# Nanobody recognition of the acidic face of VacJ

## The target and its site

The target is VacJ from Halieaceae, studied here as a single chain that may be only one domain of the protein.

Target sequence: MLNRDLLIVRLKQPFVDWINDSDPYEDSRHTNLESANKDCAAFLIHDFASENIDDWLEQCYLTLFEEVLEQWYVDESLWPKDRDLKLFKAWCEIEMHGVIIDLVMDPLLDTDFEDI

The binder is a nanobody, a single antibody domain that reaches its target mainly through three loops, CDR1, CDR2 and CDR3. Both chains are numbered sequentially from their first residue.

Starting binder sequence: QVQLVESGGGLVQAGGSLRLSCAASRSSFGIHRMGWYRQAPGKQRELVADISRLGITNYADSVKGRFTIARDNAKNTAYLQMNSLKPEDTAVYYCNAASAFKPSVGLWGQGTQVTVSS

All structures and effects described here are computed by a structure prediction model, not measured, and real binding may differ.

The site combines helical residues, among them Glu67, Glu70, Gln71, Trp72 and Glu76, with loop residues such as Asp23, Pro24, Tyr25, Asp39, Tyr73, Val74 and Asp75. It is therefore rich in negative charge, but it also offers aromatic and aliphatic surface. In the starting model, CDR3 of the binder runs along Gln71, Trp72 and the neighboring loops, while CDR1 faces the glutamates of the helix. Each variant below is compared with the parent sequence, meaning the best design up to that point.

## The middle of CDR3 and the edge of CDR1

The first variant carries Phe101Lys, in CDR3. In the starting design, Phe101 lies against the target's Gln71 and Trp72, and its backbone is hydrogen-bonded to the backbone of Gln71. The mutation is expected to help, and it is carried forward into the parent sequence. Lys101 keeps its contact with Trp72, although the contacts with Gln71 are no longer seen. A likely reason is charge, since a positive side chain suits a surface this acidic better than a neutral ring does.

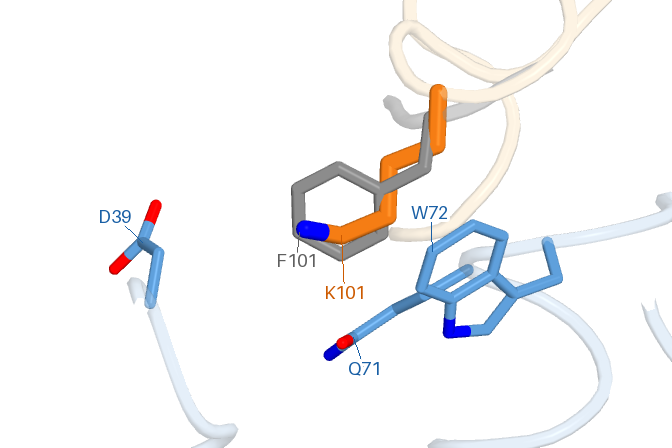
Close-up of Phe101Lys, with the old side chain in gray, the new one in orange and the target's Asp39, Gln71 and Trp72 in blue. Here and below, any dashes link polar atoms that lie close in one sampled model; the text counts only contacts that most of the models share.

Next comes Phe29Val, in CDR1. Phe29 of the parent makes only glancing contact with the target's Glu67, Glu70, Asp110 and Asp112. The exchange is computed to be neutral, and the parent sequence stays as it was. Val29 now rests on Gln71, as does the binder's Lys101. Probably little changes because one nonpolar side chain replaces another, and neither offers a polar group to the charged residues around it.

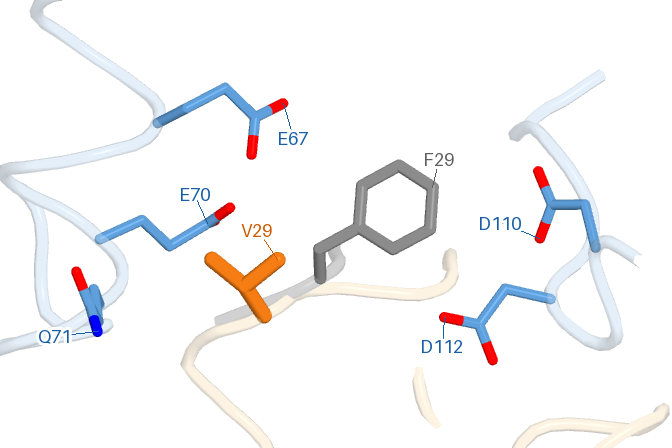
Close-up of Phe29Val, with the target's Glu67, Glu70, Gln71, Asp110 and Asp112.

Val105Tyr lies further along CDR3, where Val105 sits against Pro24, Tyr25 and Tyr73 of the target. This mutation is computed to be unfavorable and is not kept. The result is not obvious from the contacts: Tyr105 still touches Pro24 and Tyr73, adds Asp75 and Leu78, and forms a hydrogen bond with Asp75. Lys101 also gains a salt bridge and a backbone-directed hydrogen bond with Asp39, as well as contact with Gln71. Only the contact with Tyr25 disappears. The larger side chain may fit less comfortably, but the model does not show this directly.

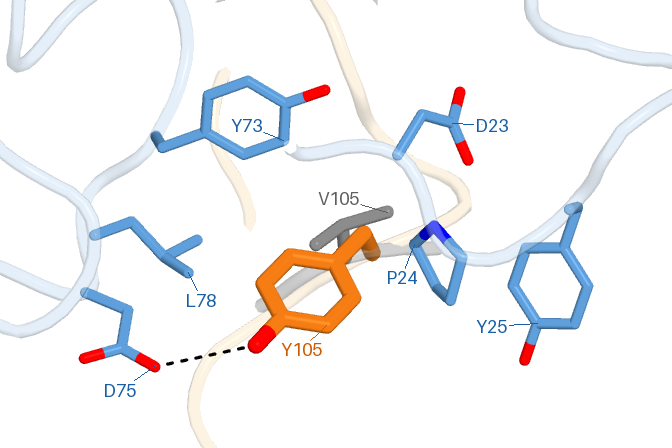
Close-up of Val105Tyr, with the target's Asp23, Pro24, Tyr25, Tyr73, Asp75 and Leu78.

## The start of the CDR3 contact

Ser99 is a small residue at the beginning of the CDR3 contact. Its side chain hydrogen-bonds to the backbone of the target's Gln71 and Trp72, and it also touches Trp72. The variant Ser99Arg is expected to hurt badly, so Ser99 is retained. The model no longer places the binder with any confidence, which means that no new contacts can be read. The loss of serine's small hydroxyl, with the hydrogen bonds it makes, is a plausible cause.

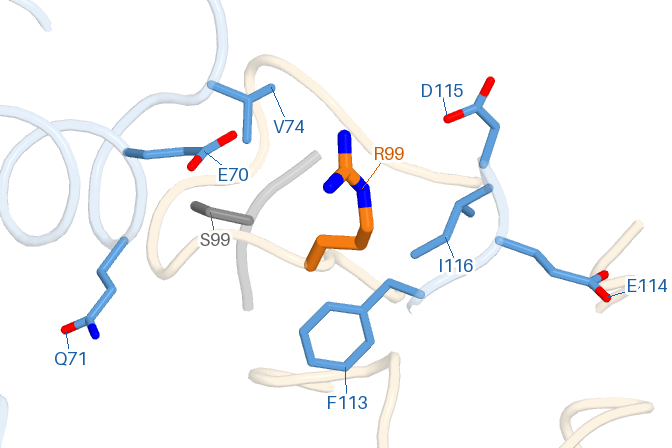
Close-up of Ser99Arg, with the target's Glu70, Gln71, Val74, Phe113, Glu114, Asp115 and Ile116.

At the same position, Ser99Met replaces that hydroxyl with a long, uncharged side chain. The starting contacts are the same, those with Gln71 and Trp72. This variant, too, is computed to be strongly unfavorable, and the parent sequence is unchanged. Again the predicted placement is too uncertain to interpret. Methionine cannot make serine's hydrogen bonds, which may be part of the reason.

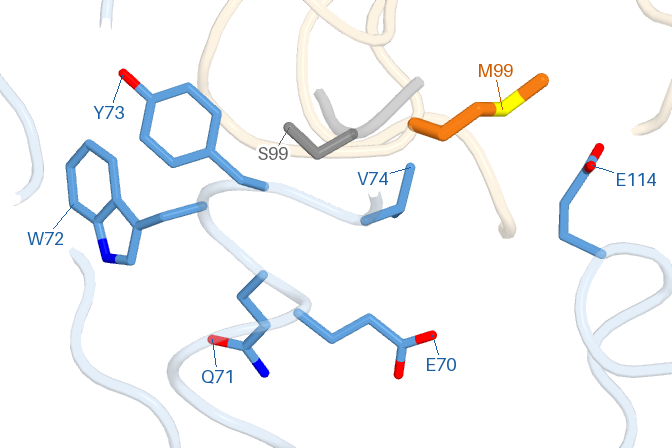
Close-up of Ser99Met, with the target's Glu70, Gln71, Trp72, Tyr73, Val74 and Glu114.

## CDR1 against the helix glutamates

Phe29Ser returns to the CDR1 position where phenylalanine only grazes Glu67, Glu70, Asp110 and Asp112. The mutation is expected to help and joins Phe101Lys in the parent sequence. The side chain of Ser29 hydrogen-bonds to Glu67 and Gln71, its backbone forms a further bond to Gln71, and Lys101 gains contact with Gln71. The polar hydroxyl probably suits these polar and charged neighbors better than a nonpolar side chain.

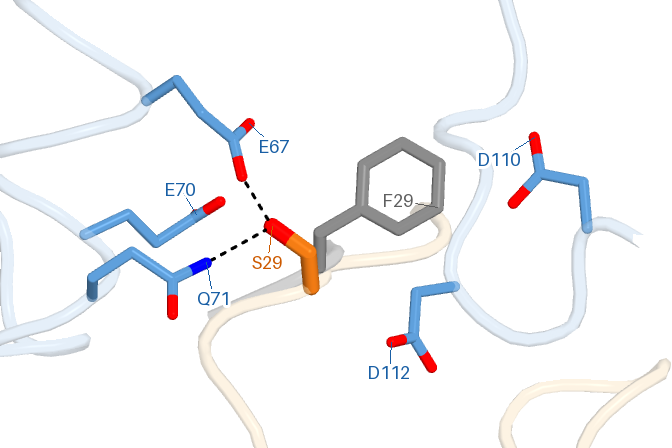
Close-up of Phe29Ser, with the target's Glu67, Glu70, Gln71, Asp110 and Asp112.

Arg26Tyr changes a CDR1 residue that forms a salt bridge with the target's Glu70. The effect is computed to be strongly unfavorable, and Arg26 stays. Tyr26 merely brushes Glu66, Glu70 and Glu76. Elsewhere, Lys101 gains a salt bridge and a hydrogen bond at Asp39, but the binder's Arg53 loses contact with Asp112 and Ser104 loses Tyr25. The likeliest explanation is the loss of a positive charge facing several glutamates.

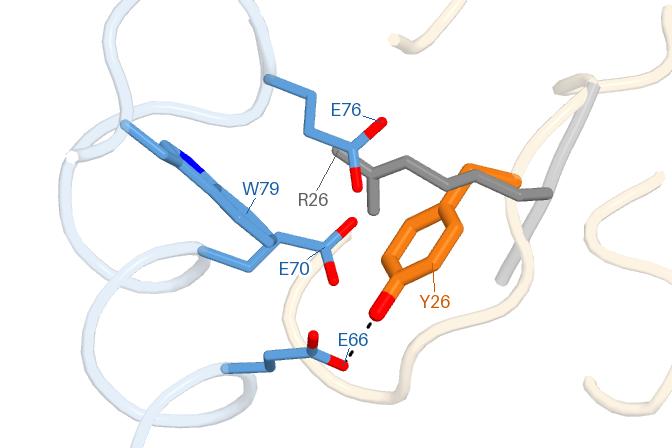
Close-up of Arg26Tyr, with the old binder laid onto the new pose and the target's Glu66, Glu70, Glu76 and Trp79.

Ser28Tyr affects a binder serine that hydrogen-bonds to Glu70. This mutation is expected to hurt severely, and the parent sequence does not take it up. Tyr28 finds no steady contact on the target. Ser29 loses both of its hydrogen bonds to Gln71, and Gln1 loses its side-chain bond to the backbone of Glu76, while Lys101 gains one to the backbone of Asp39. The large ring is probably hard to accommodate here, at the expense of neighboring contacts.

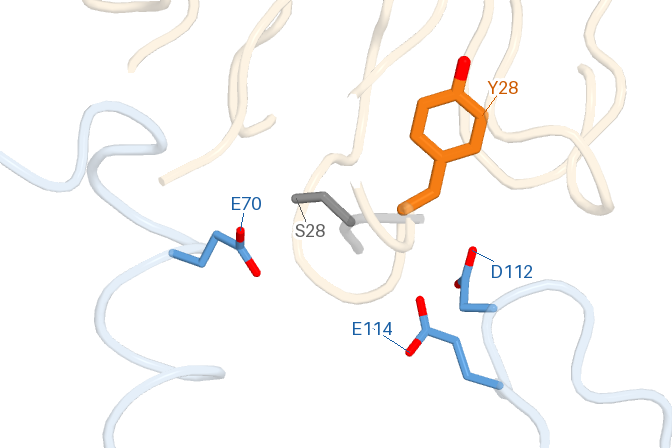
Close-up of Ser28Tyr, with the target's Glu70, Asp112 and Glu114.

One position earlier, Ser27Gly removes a side chain that lightly touches Phe113 and Glu114. The variant is computed to be no better and no worse than the parent sequence, which remains in place. Gly27 has no steady contact with the target. Since the serine contributes so little to begin with, there is presumably little to lose.

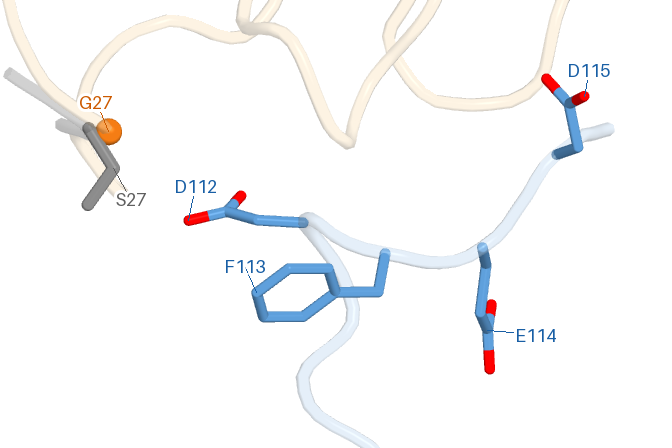
Close-up of Ser27Gly, with the target's Asp112, Phe113, Glu114 and Asp115.

Ser28Ala tests the same serine with a smaller change, removing the hydroxyl that bonds to Glu70. It is expected to make no real difference, and serine is kept. Ala28 only skims Glu70, but the backbones of Ser29 and Gly30 each form a new hydrogen bond to that glutamate, while the backbone of Ser29 gives up its bond to Gln71. These new bonds may compensate for the missing hydroxyl, and alanine is small enough not to crowd the loop.

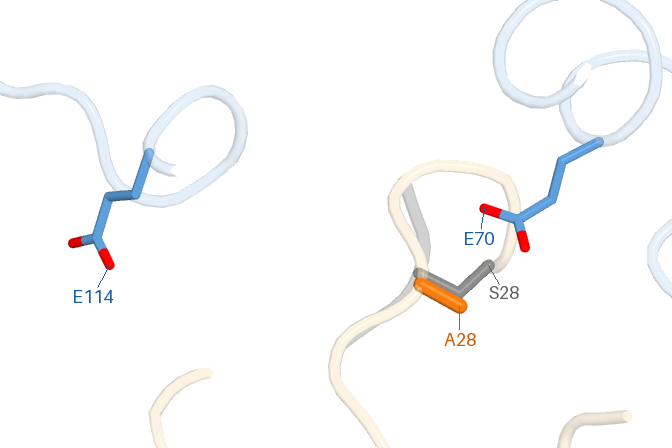
Close-up of Ser28Ala, with the target's Glu70 and Glu114.

## The far end of CDR3 and its lysine

Leu107Phe lies near the end of CDR3, where Leu107 contacts Val74 and Asp75 of the target. The mutation is computed to be strongly unfavorable and is left out. Phe107 keeps Val74 but loses Asp75. Val2 reaches Val74, Val105 reaches Asp23, and Lys101 gains a hydrogen bond to the backbone of Asp39. Against these gains, Ser29 loses both bonds to Gln71, and Ser99 loses its bond to the backbone of Trp72. The bulkier ring may disturb the surrounding fit.

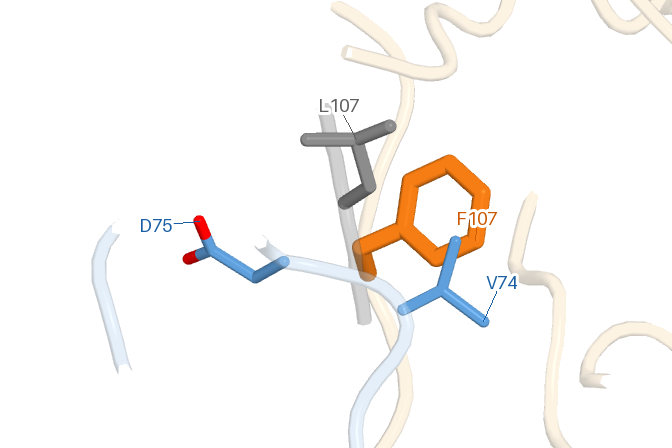
Close-up of Leu107Phe, with the target's Val74 and Asp75.

Lys102Gly removes an entire CDR3 side chain. Lys102 forms a salt bridge with Asp23, hydrogen-bonds to the backbone of the target's Ser28, and lies against Asp23, Trp72 and Tyr73. Its removal is expected to hurt badly, and the lysine stays. The binder shifts on the target, leaving Gly102 with faint contact to Gln71 and Trp72. Ser29 loses its bonds to Gln71 and Ile31 its contact with Val74, although Lys101 gains a bond to the backbone of Asp39. Glycine supplies neither the charge nor the reach of lysine, which probably accounts for much of the effect.

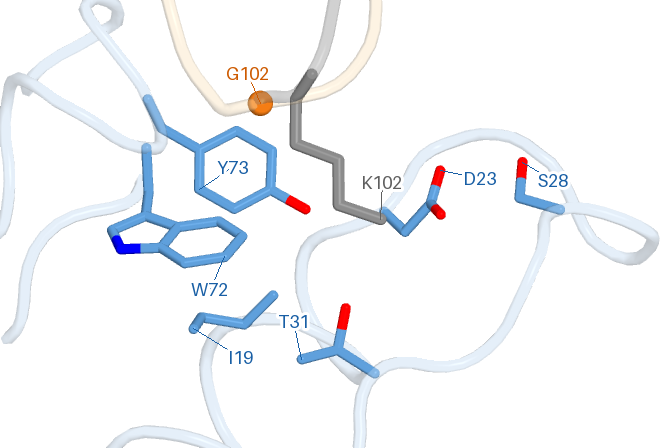
Close-up of Lys102Gly, with the target's Ile19, Asp23, Ser28, Thr31, Trp72 and Tyr73.

## Loop positions away from the contact surface

His32Asp is in CDR1, but His32 has no steady contact with the target. The mutation is expected to help, and it joins Phe101Lys and Phe29Ser in the parent sequence. Asp32 has no steady target contact either, and no other contact changes noticeably. The contacts therefore do not explain the gain. An added negative charge would not be an obvious choice against an acidic target, so any benefit may arise within the binder itself.

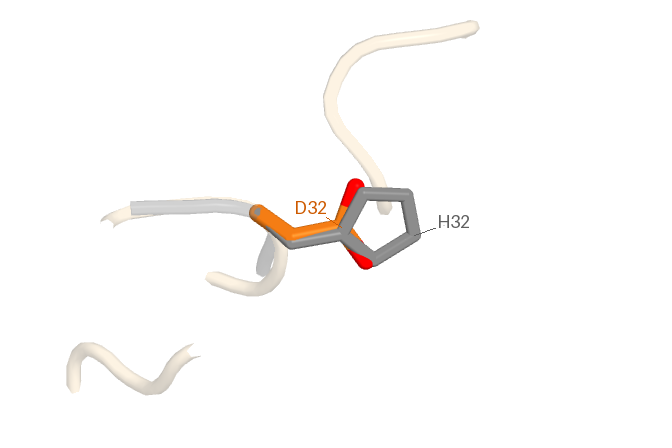
Close-up of His32Asp, with no target residue close enough to be drawn.

Leu54Val, in CDR2, also concerns a residue without steady target contact in the current parent. The outcome is computed to be level with the parent sequence, which is kept. Val54 makes no steady contact either. Exchanging one aliphatic side chain for a slightly smaller one away from the target would be expected to matter little.

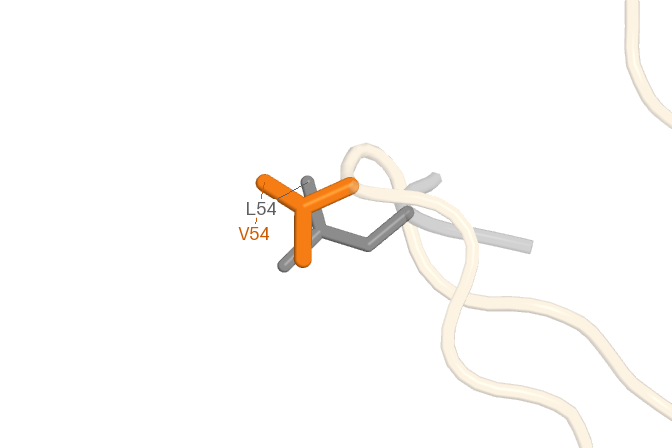
Close-up of Leu54Val, with no target residue close enough to be drawn.

## The CDR3 core on Trp72

Lys101Tyr puts an aromatic residue back at position 101, where the parent's lysine rests on Gln71 and Trp72. The mutation is computed to be unfavorable, and Lys101 is retained. Tyr101 holds on to Trp72 but not Gln71. Ser28, Ser29 and Lys102 gain contact with Glu70, Gln71 and Asp23 respectively, whereas Ser99 loses its hydrogen bond to the backbone of Gln71 and its contact with Trp72. The missing positive charge is a reasonable explanation, in keeping with the earlier replacement of phenylalanine.

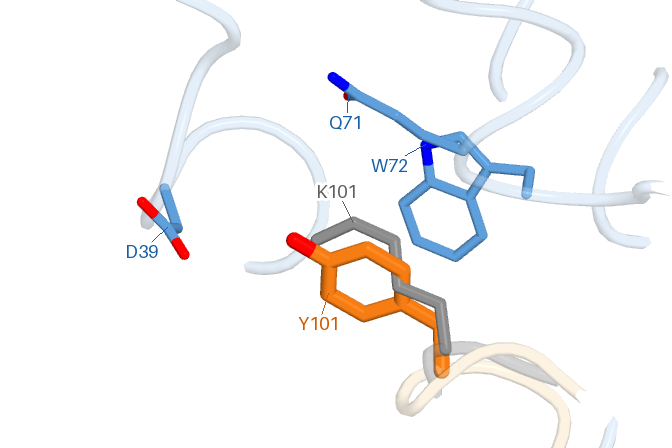
Close-up of Lys101Tyr, with the target's Asp39, Gln71 and Trp72.

Lys102Phe exchanges the lysine that pairs with Asp23, bonds to the backbone of the target's Ser28 and lies against Trp72 and Tyr73. The variant is expected to hurt severely and is not adopted. Phe102 does touch Asp23, Ser28, Trp72 and Tyr73, so the position is still well covered. However, Ile31 loses Val74, and Ser99 loses both its bond to the Trp72 backbone and its contact with that residue. Aromatic contact evidently does not replace the lysine in the model, probably because the charge opposite Asp23 is gone.

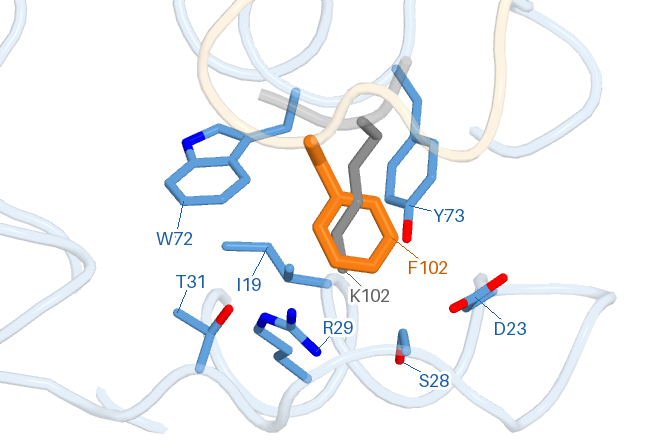
Close-up of Lys102Phe, with the target's Ile19, Asp23, Ser28, Arg29, Thr31, Trp72 and Tyr73.

Ser99Asp brings a negative charge to the serine that bonds to the backbones of Gln71 and Trp72. This mutation is computed to be strongly unfavorable, and Ser99 remains. Asp99 contacts Trp72 and Tyr73 and hydrogen-bonds to the backbone of Val74 instead. The original pair of serine bonds is lost, and a negative charge is likely to be unwelcome on so acidic a surface.

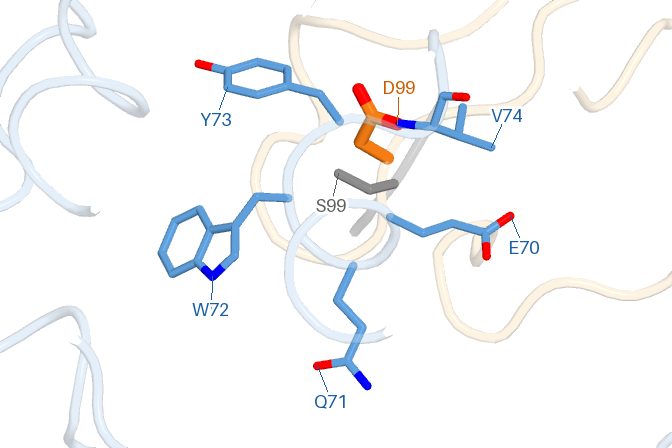
Close-up of Ser99Asp, with the target's Glu70, Gln71, Trp72, Tyr73 and Val74.

## The resulting design

The best design combines Phe101Lys, Phe29Ser and His32Asp. It is predicted to be far better than the starting nanobody, though the model is only moderately confident in its interface.

Final binder sequence: QVQLVESGGGLVQAGGSLRLSCAASRSSSGIDRMGWYRQAPGKQRELVADISRLGITNYADSVKGRFTIARDNAKNTAYLQMNSLKPEDTAVYYCNAASAKKPSVGLWGQGTQVTVSS

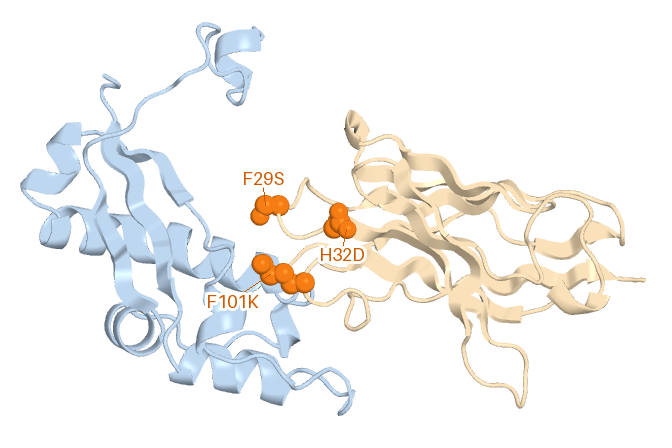
The whole final complex, with the target in pale blue, the binder in pale orange and the side chains that differ from the start shown as orange spheres.

## What this target wants from a binder

The predictions favor positive charge at defined points on this acidic surface. Arg26 faces Glu70 and Glu76, and Lys102 pairs with Asp23. Tyrosine in place of the arginine, and glycine or phenylalanine in place of the lysine, are all expected to cost a great deal. At position 101, lysine is preferred to both phenylalanine and tyrosine, even though its steady contacts in the final model are with Gln71 and Trp72 rather than an acidic residue.

Small polar side chains suit the places where the binder runs close to the helix. Ser99 appears the least replaceable, since arginine, methionine and aspartate all fare far worse. Serine at position 29 is favored over phenylalanine and valine, in line with its hydrogen bonding. Position 28 tolerates alanine but not tyrosine, which suggests that small size matters more there than the hydroxyl.

Val105 and Leu107 supply modest nonpolar contact with Pro24, Tyr25, Tyr73 and Val74. The one larger aromatic residue tried at each is unfavorable, so keeping these side chains compact is the safer course. Positions 27 and 54 seem permissive toward the small changes tested. Aspartate at position 32 is predicted to help for reasons the contacts do not reveal, so it is better treated as an observation than as a rule. More generally, extra contacts alone are a poor guide: Val105Tyr gains several and is still expected to hurt.